Mutations in a helical minibinder against a cupin

The target was a cupin protein, and the sequence used may represent just one domain of it.

Target sequence: MKAVYALAFTCAAACIGAGSANATVTSVPKESSETTHSNGQLQPPVSYATLWADDEGATHVGHCRLEGLEFKSYAPPAAPQWIGVSPDDIESIAYAVLPPGYVGSWHHAPGPQWVITLQGKWSVETTDGSVLVQGPGEMQFNADSKSRPRPDDERAGHLTRTVGDEPNVQLIVKLKPGAADKRANGNCAY

Starting binder, 66 residues: MTKEERKKLELEILEELREEVLASFLKVRQKLRKAGASEELVYAVSDVSMEADAEIAEMLFEVVLS

Folding the sequences together gives this model.
């Protein structure tokens, strides 16, 4: 509890009426969506896919919205932007380049991670048979690290391929363990 | 056949190998479970299966780069 509020600040009547007309503008943009931030600005919708593992270890594709970004100036005096991902949550960042025709092995992510597609296309297949295809500007969150083989399925995790004739270039942002512990069916941790 | 056609055929054959290997390991794990093997042994067999899958992926990658 802060004690600083015990001192009433008299905003002297020097705040000469003229400011009151402008104050009403800030209250109008407050509610037109379920996504809000502290100063009444609405976060534009941002979509991402997720790969997640259920309690039996099978993997699935989900479709989510990125929420809870903070509206602030990233580099004063720049105007405010929607900012996310605490630096404290990041374990590593890497580029990955997959040639045309690349086929990976079945594997699960080592931990929570973002994969952002920068160039070309690629696909990810989950053990439930879903196939997610992504291209430039699209992103997925991998939350399948607990995937396991099941009694009728030797596979675990996901299978990656390049799609098309161009190299696939990705940015991979690995998060520290526990950084995305919100889990539900559909597993939209961000 | 052209170089591109041969490469495509090689990839198709190695993909078939991947499927057959996975199916074989699954059958072994199922037999072990029916025989009352521990989950520890069953998952040890799965570890070998995943190593084999990775080796086949390396072969596929070599064909891609050839």
């Amino acid at each position: 509890m802060k004690a600083v509020y015990a001192l009433a600040f008299t905003c002297a009547a020097a705040c000469i009426g003229a400011g009151s007309a402008n104050a009403t503008v800030t209250s109008v943009p407050k509610e037109s969506s379920e996504t809000t931030h502290s100063n009444g600005q609405l976060q534009p919708p941002v979509s991402y896919a997720t790969l997640w593992a259920d309690d039996e270890g099978a993997t699935h594709v989900g479709h989510c919205r990125l929420e809870g970004l903070e509206f602030k100036s990233y580099a004063p005096p720049a105007a405010p932007q929607w900012i996310g991902v605490s630096p404290d949550d990041i374990e590593s960042i890497a580029y990955a380049v997959l040639p045309p025709g690349y086929v990976g092995s079945w594997h699960h992510a080592p931990g929570p991670q973002w994969v952002i597609t920068l160039q070309g296309k690629w696909s990810v297949e989950t053990t439930d048979g879903s196939v997610l295809v992504q291209g430039p500007g699209e992103m997925q969150f991998n939350a399948d690290s607990k995937s396991r083989p099941r009694p009728d399925d030797e596979r675990a995790g996901h299978l990656t391929r390049t799609v098309g004739d161009e190299p696939n270039v990705q940015l991979i942002v690995k998060l520290k363990p526990g950084a995305a512990d919100k889990r539900a069916n559909g597993n939209c941790a961000y | 056949m052209t170089k591109e056609e041969r490469k495509k055929l090689e990839l198709e054959i190695l993909e078939e190998l991947r499927e057959e290997v996975l199916a074989s390991f699954l059958k072994v794990r199922q037999k072990l479970r029916k025989a009352g093997a521990s989950e520890e042994l069953v998952y040890a067999v799965s570890d070998v299966s995943m190593e084999a899958d990775a080796e086949i992926a390396e072969m596929l990658f070599e064909v891609v780069l050839s």

The site lay mostly on two target loops, P99 to W106 and P149 to R155, with R161 on a nearby strand. The binder laid two helices across this surface. All effects reported here come from a structure prediction model's rating of the interface, so structures and outcomes alike were computed rather than measured. Each mutant was made from the best design so far, called the parent, and compared with it.

D53L, in binder helix 2, was predicted to weaken binding greatly. The aspartate had rested against target S105 and hydrogen-bonded to the backbone of W106, whereas the mutant could not be placed reliably. Leucine probably left that polar backbone facing a group unable to pair with it.

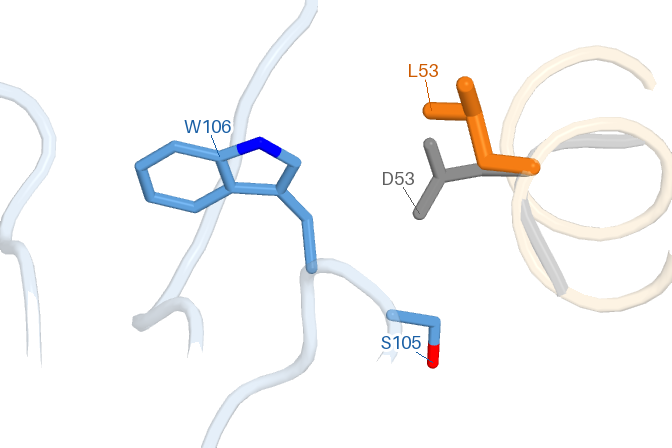
D53L laid onto the parent's pose, with the old side chain in gray, the new one in orange and target S105 and W106 in blue. Throughout, dashed lines are the polar contacts of just the one model drawn; a bond that most other predictions lack is treated as absent in the text.

With R18Y, in helix 1, the modelled interface deteriorated sharply. The arginine had donated a hydrogen bond to the backbone of target G104, while sitting close to the like charge of target R161. Tyrosine removed that repulsion, yet no dependable pose emerged. Its rigid ring may have fitted poorly where a flexible chain had reached the loop.

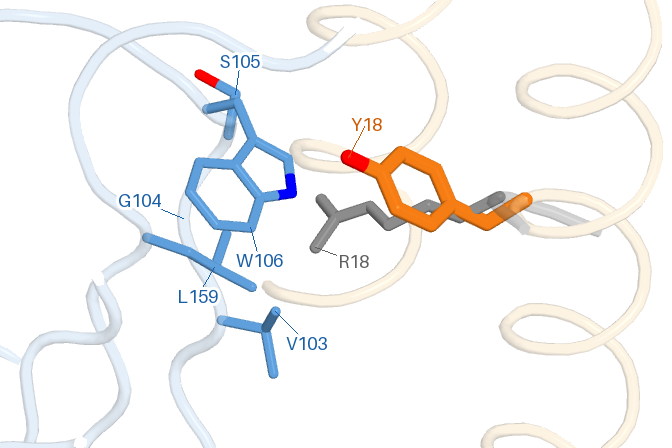
R18Y laid onto the parent's pose, near target V103 to W106 and L159.

S49L, in helix 2, had a strongly negative predicted effect. The serine had sat against target E154 and hydrogen-bonded to it. Leucine has no hydroxyl and would probably crowd the carboxylate, which could explain why the binder's placement became uncertain.

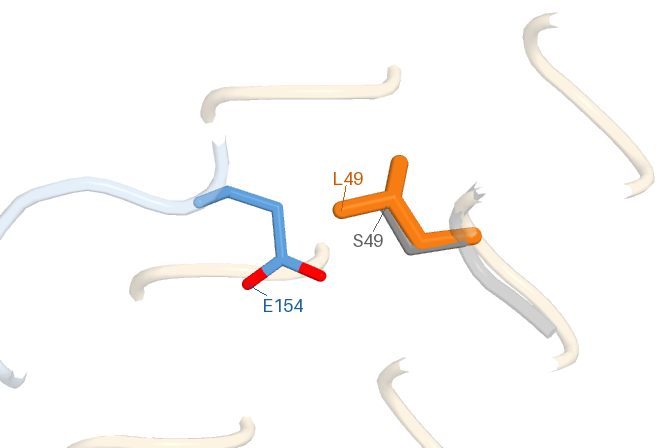
S49L superimposed on the parent's pose beside target E154.

D53M was predicted to diminish binding severely, and gave no trustworthy complex. Methionine is more flexible than leucine but fared similarly, suggesting that the difficulty beside target S105 and W106 was nonpolar character more than one particular shape.

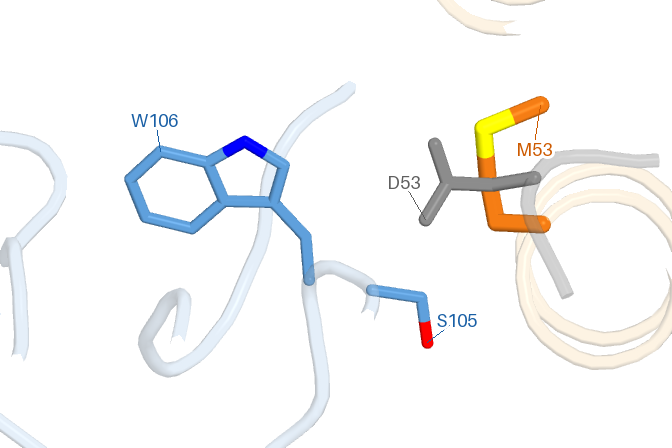
D53M with target S105 and W106.

R29L, in helix 1, made the modelled interface deteriorate greatly. The arginine had lain along target E154, formed a salt bridge with it and hydrogen-bonded to the backbone of R150. Leucine could supply neither polar interaction, and the mutant had no well-defined position on the target.

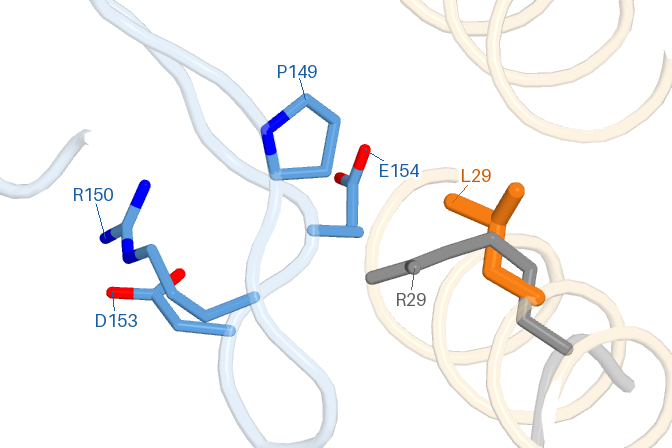
R29L with target P149, R150, D153 and E154.

L22Q, also in helix 1, was predicted to weaken binding. The leucine had only grazed target W106, E154 and R155, but with glutamine the docking became unreliable. Such light contacts explain little, although the leucine may have provided useful nonpolar cover between the loops.

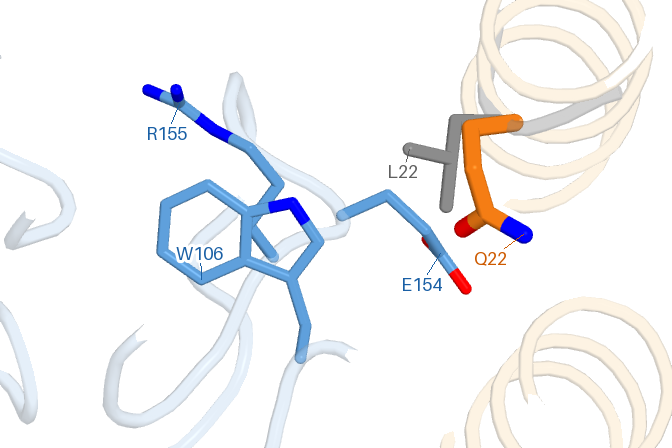
L22Q laid onto the parent's pose among target W106, E154 and R155.

F61L, in helix 2, was predicted to strengthen binding greatly, and this mutant became the parent. Phenylalanine had packed against target P99 and Y102, and leucine kept only the Y102 contact. The contacts alone did not account for the gain. Possibly the smaller side chain let the helix settle more comfortably against the loop.

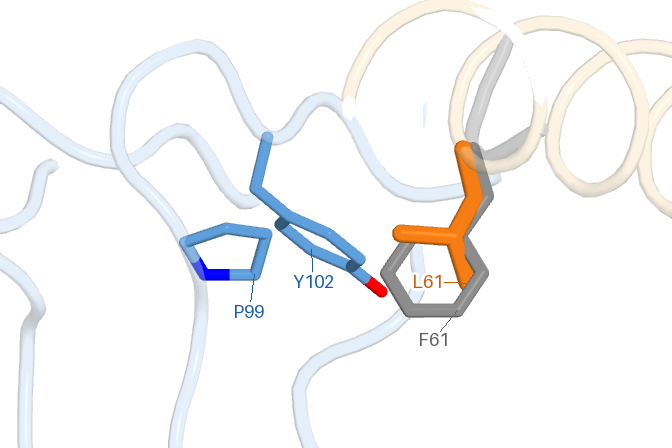
F61L near target P99 and Y102, with the old binder laid onto the new pose.

The double mutant R29Y and S49V had a strongly negative predicted effect. It removed both the salt bridge and the serine's hydrogen bond to target E154, and no credible pose remained. Poorer pairing of that carboxylate was a likely cause, though this mutant could not separate the two mutations.

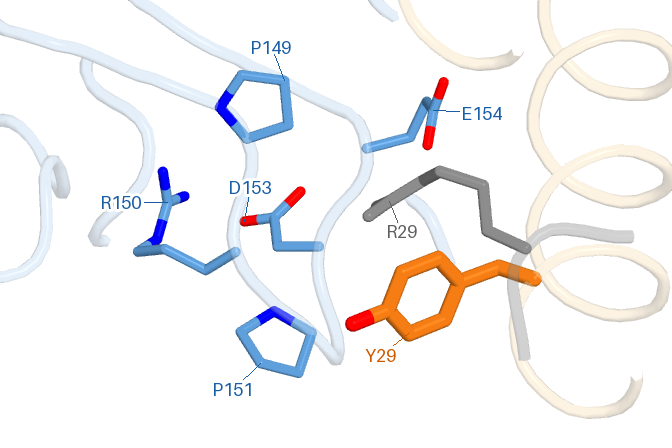
R29Y from the double mutant, laid onto the parent's pose near target P149 to P151, D153 and E154.

With L61I the modelled interface deteriorated. Both isomers packed against target Y102, so the contacts did not distinguish them. Isoleucine branches closer to the backbone and is somewhat less favorable in a helix, and either property might have mattered.

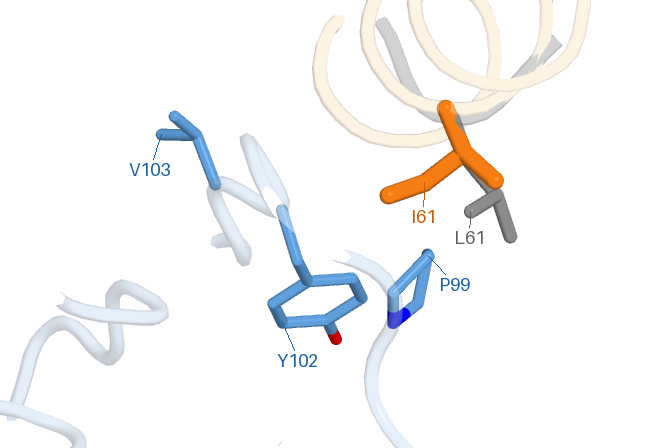
L61I with target P99, Y102 and V103.

L22Y was predicted to diminish binding sharply. In the parent, the leucine just brushed target W106 and E154, while the tyrosine mutant could not be docked with any certainty. The space between the loops was perhaps too tight for an aromatic ring.

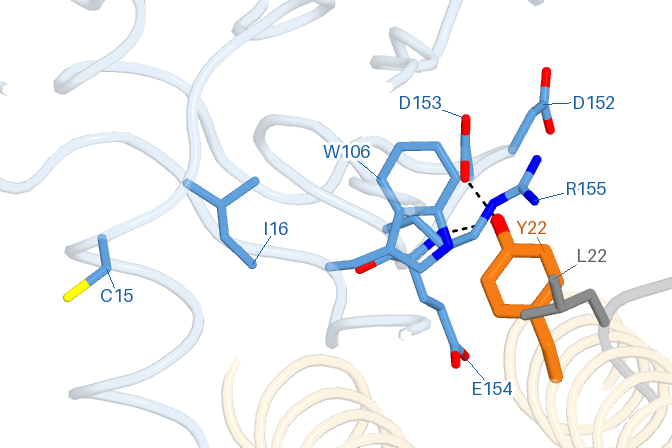
L22Y with target C15, I16, W106 and D152 to R155.

R29Y alone was predicted to weaken binding greatly, again leaving the pose unresolved. This mutation was therefore enough for a large loss without S49V. Tyrosine can donate a hydrogen bond, but it lacks the charge that paired with target E154 and probably could not reproduce arginine's approach to the R150 backbone.

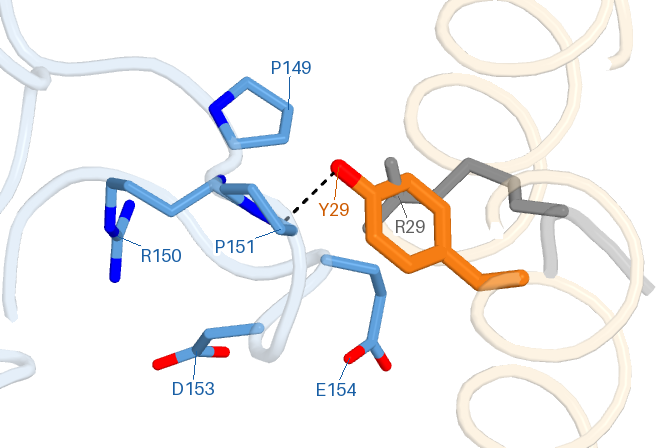
R29Y with target P149 to P151, D153 and E154.

For E15K, in helix 1, the predicted effect was strongly negative. The glutamate had formed a salt bridge with target R161, and no reliable complex was found after the charge reversal. Lysine presumably added repulsion in a region where binder R18 already stood close to that target arginine.

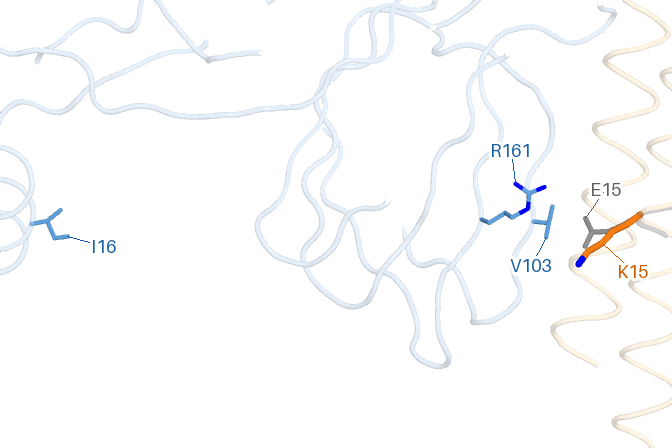
E15K with target I16, V103 and R161.

L22M and A54S together were predicted to diminish binding. Methionine packed against target R155, where leucine had only skimmed W106 and E154. In helix 2, serine met target Y5, where alanine had lightly touched S105. The closer contacts did not explain the loss, and neither mutation could be blamed individually.

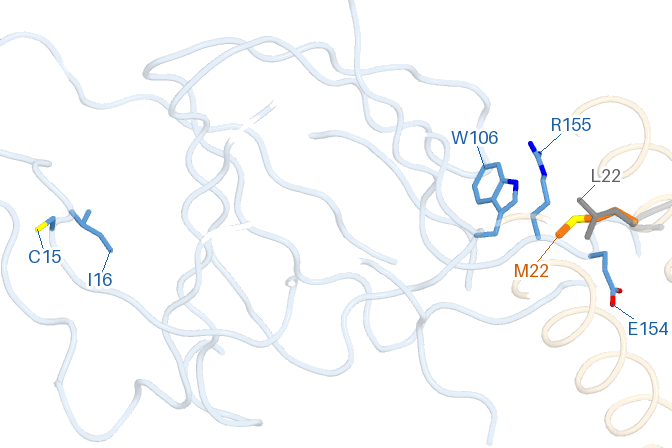
L22M from the double mutant, with target C15, I16, W106, E154 and R155.

With M50Q, in helix 2, the modelled interface improved, and the mutation joined F61L in the parent. Methionine had pressed against target E154, whereas glutamine made only glancing contact with P149. No new bond accounted for the gain, but a polar side chain may have been better suited to the surroundings of the charged E154.

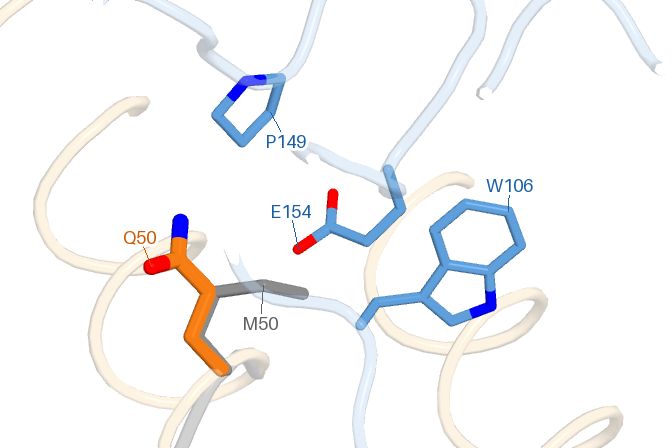
M50Q with target W106, P149 and E154.

L26W, in helix 1, was predicted to weaken binding severely. The leucine had nestled against target D152 and D153, and tryptophan left the binder without a convincing placement. The large indole probably obstructed the close approach of this loop.

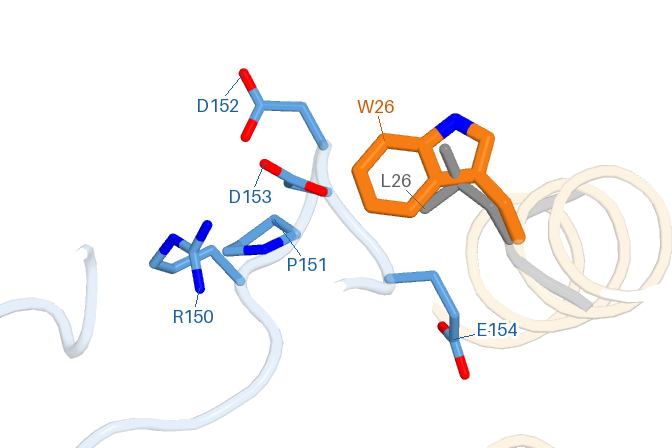
L26W superimposed on the parent's pose beside target R150 to E154.

Q50R and D53Q together were predicted to boost binding, and both were carried forward. Arginine, like the glutamine before it, only grazed target P149. Binder Q53 touched target S105 and W106 lightly, without the aspartate's backbone hydrogen bond. Elsewhere, binder L22 now packed against target R155 and binder Y43 hydrogen-bonded to the P149 backbone, while binder R18 lost its bond to target G104. This pattern suggested a small shift toward the P149 to R155 loop, though neither mutation could be credited alone. The bonds made by D53 and R18 were evidently dispensable in this background, and glutamine may have been tolerated at 53 because it remained polar.

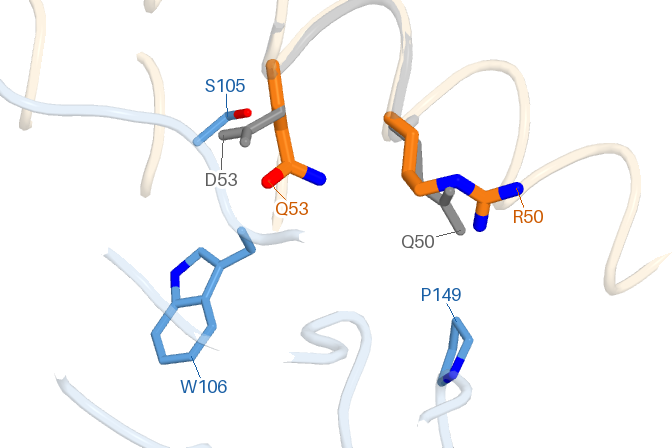
Q50R and D53Q near target S105, W106 and P149, with the old binder laid onto the new pose.

R29L, made in this new parent, again had a strongly negative predicted effect. Here the arginine had hydrogen-bonded to the backbones of target R150 and D153 as well as pairing with E154. Without it the pose was once more uncertain, so the accumulated mutations had apparently not relieved the dependence on this side chain.

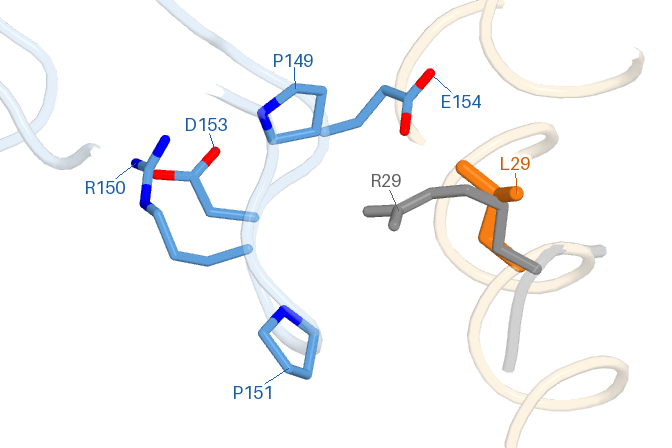
R29L laid onto the parent's pose near target P149 to P151, D153 and E154.

The best design carried M50R, D53Q and F61L relative to the start. Its interface was modelled with confidence, and it was predicted to bind far more strongly than the starting binder.

Final binder: MTKEERKKLELEILEELREEVLASFLKVRQKLRKAGASEELVYAVSDVSREAQAEIAEMLLEVVLS

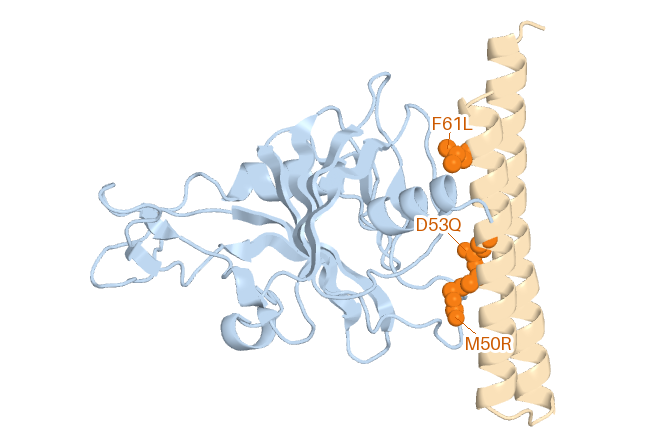
The whole final complex, with the target in pale blue, the binder in pale orange and the side chains of M50R, D53Q and F61L as orange spheres.

The predictions favored a binder that surrounded target E154 with polar partners. That meant arginine at binder position 29, supplying a salt bridge and bonds to the loop backbone, and a small hydroxyl side chain at 49. In the final model binder S46 also hydrogen-bonded to E154, while binder F25, R33 and Y43 lay against the same loop, although none of these was varied. Leucine was preferred to the alternatives tried at 22 and 26. Near target R161, the favored residues were an acidic one at 15 and arginine over tyrosine at 18.

Along target P99 to G104, the favored surface was nonpolar, formed by binder A57, L60, L61, V64 and L65, with leucine preferred to phenylalanine or isoleucine at 61. Positions 50 and 53 did best with polar side chains, even ones making little direct contact. By these predictions, the things to avoid were aromatic bulk at 18, 22, 26 and 29, a positive charge at 15, and hydrophobic replacements for the polar residues at 29, 49 and 53.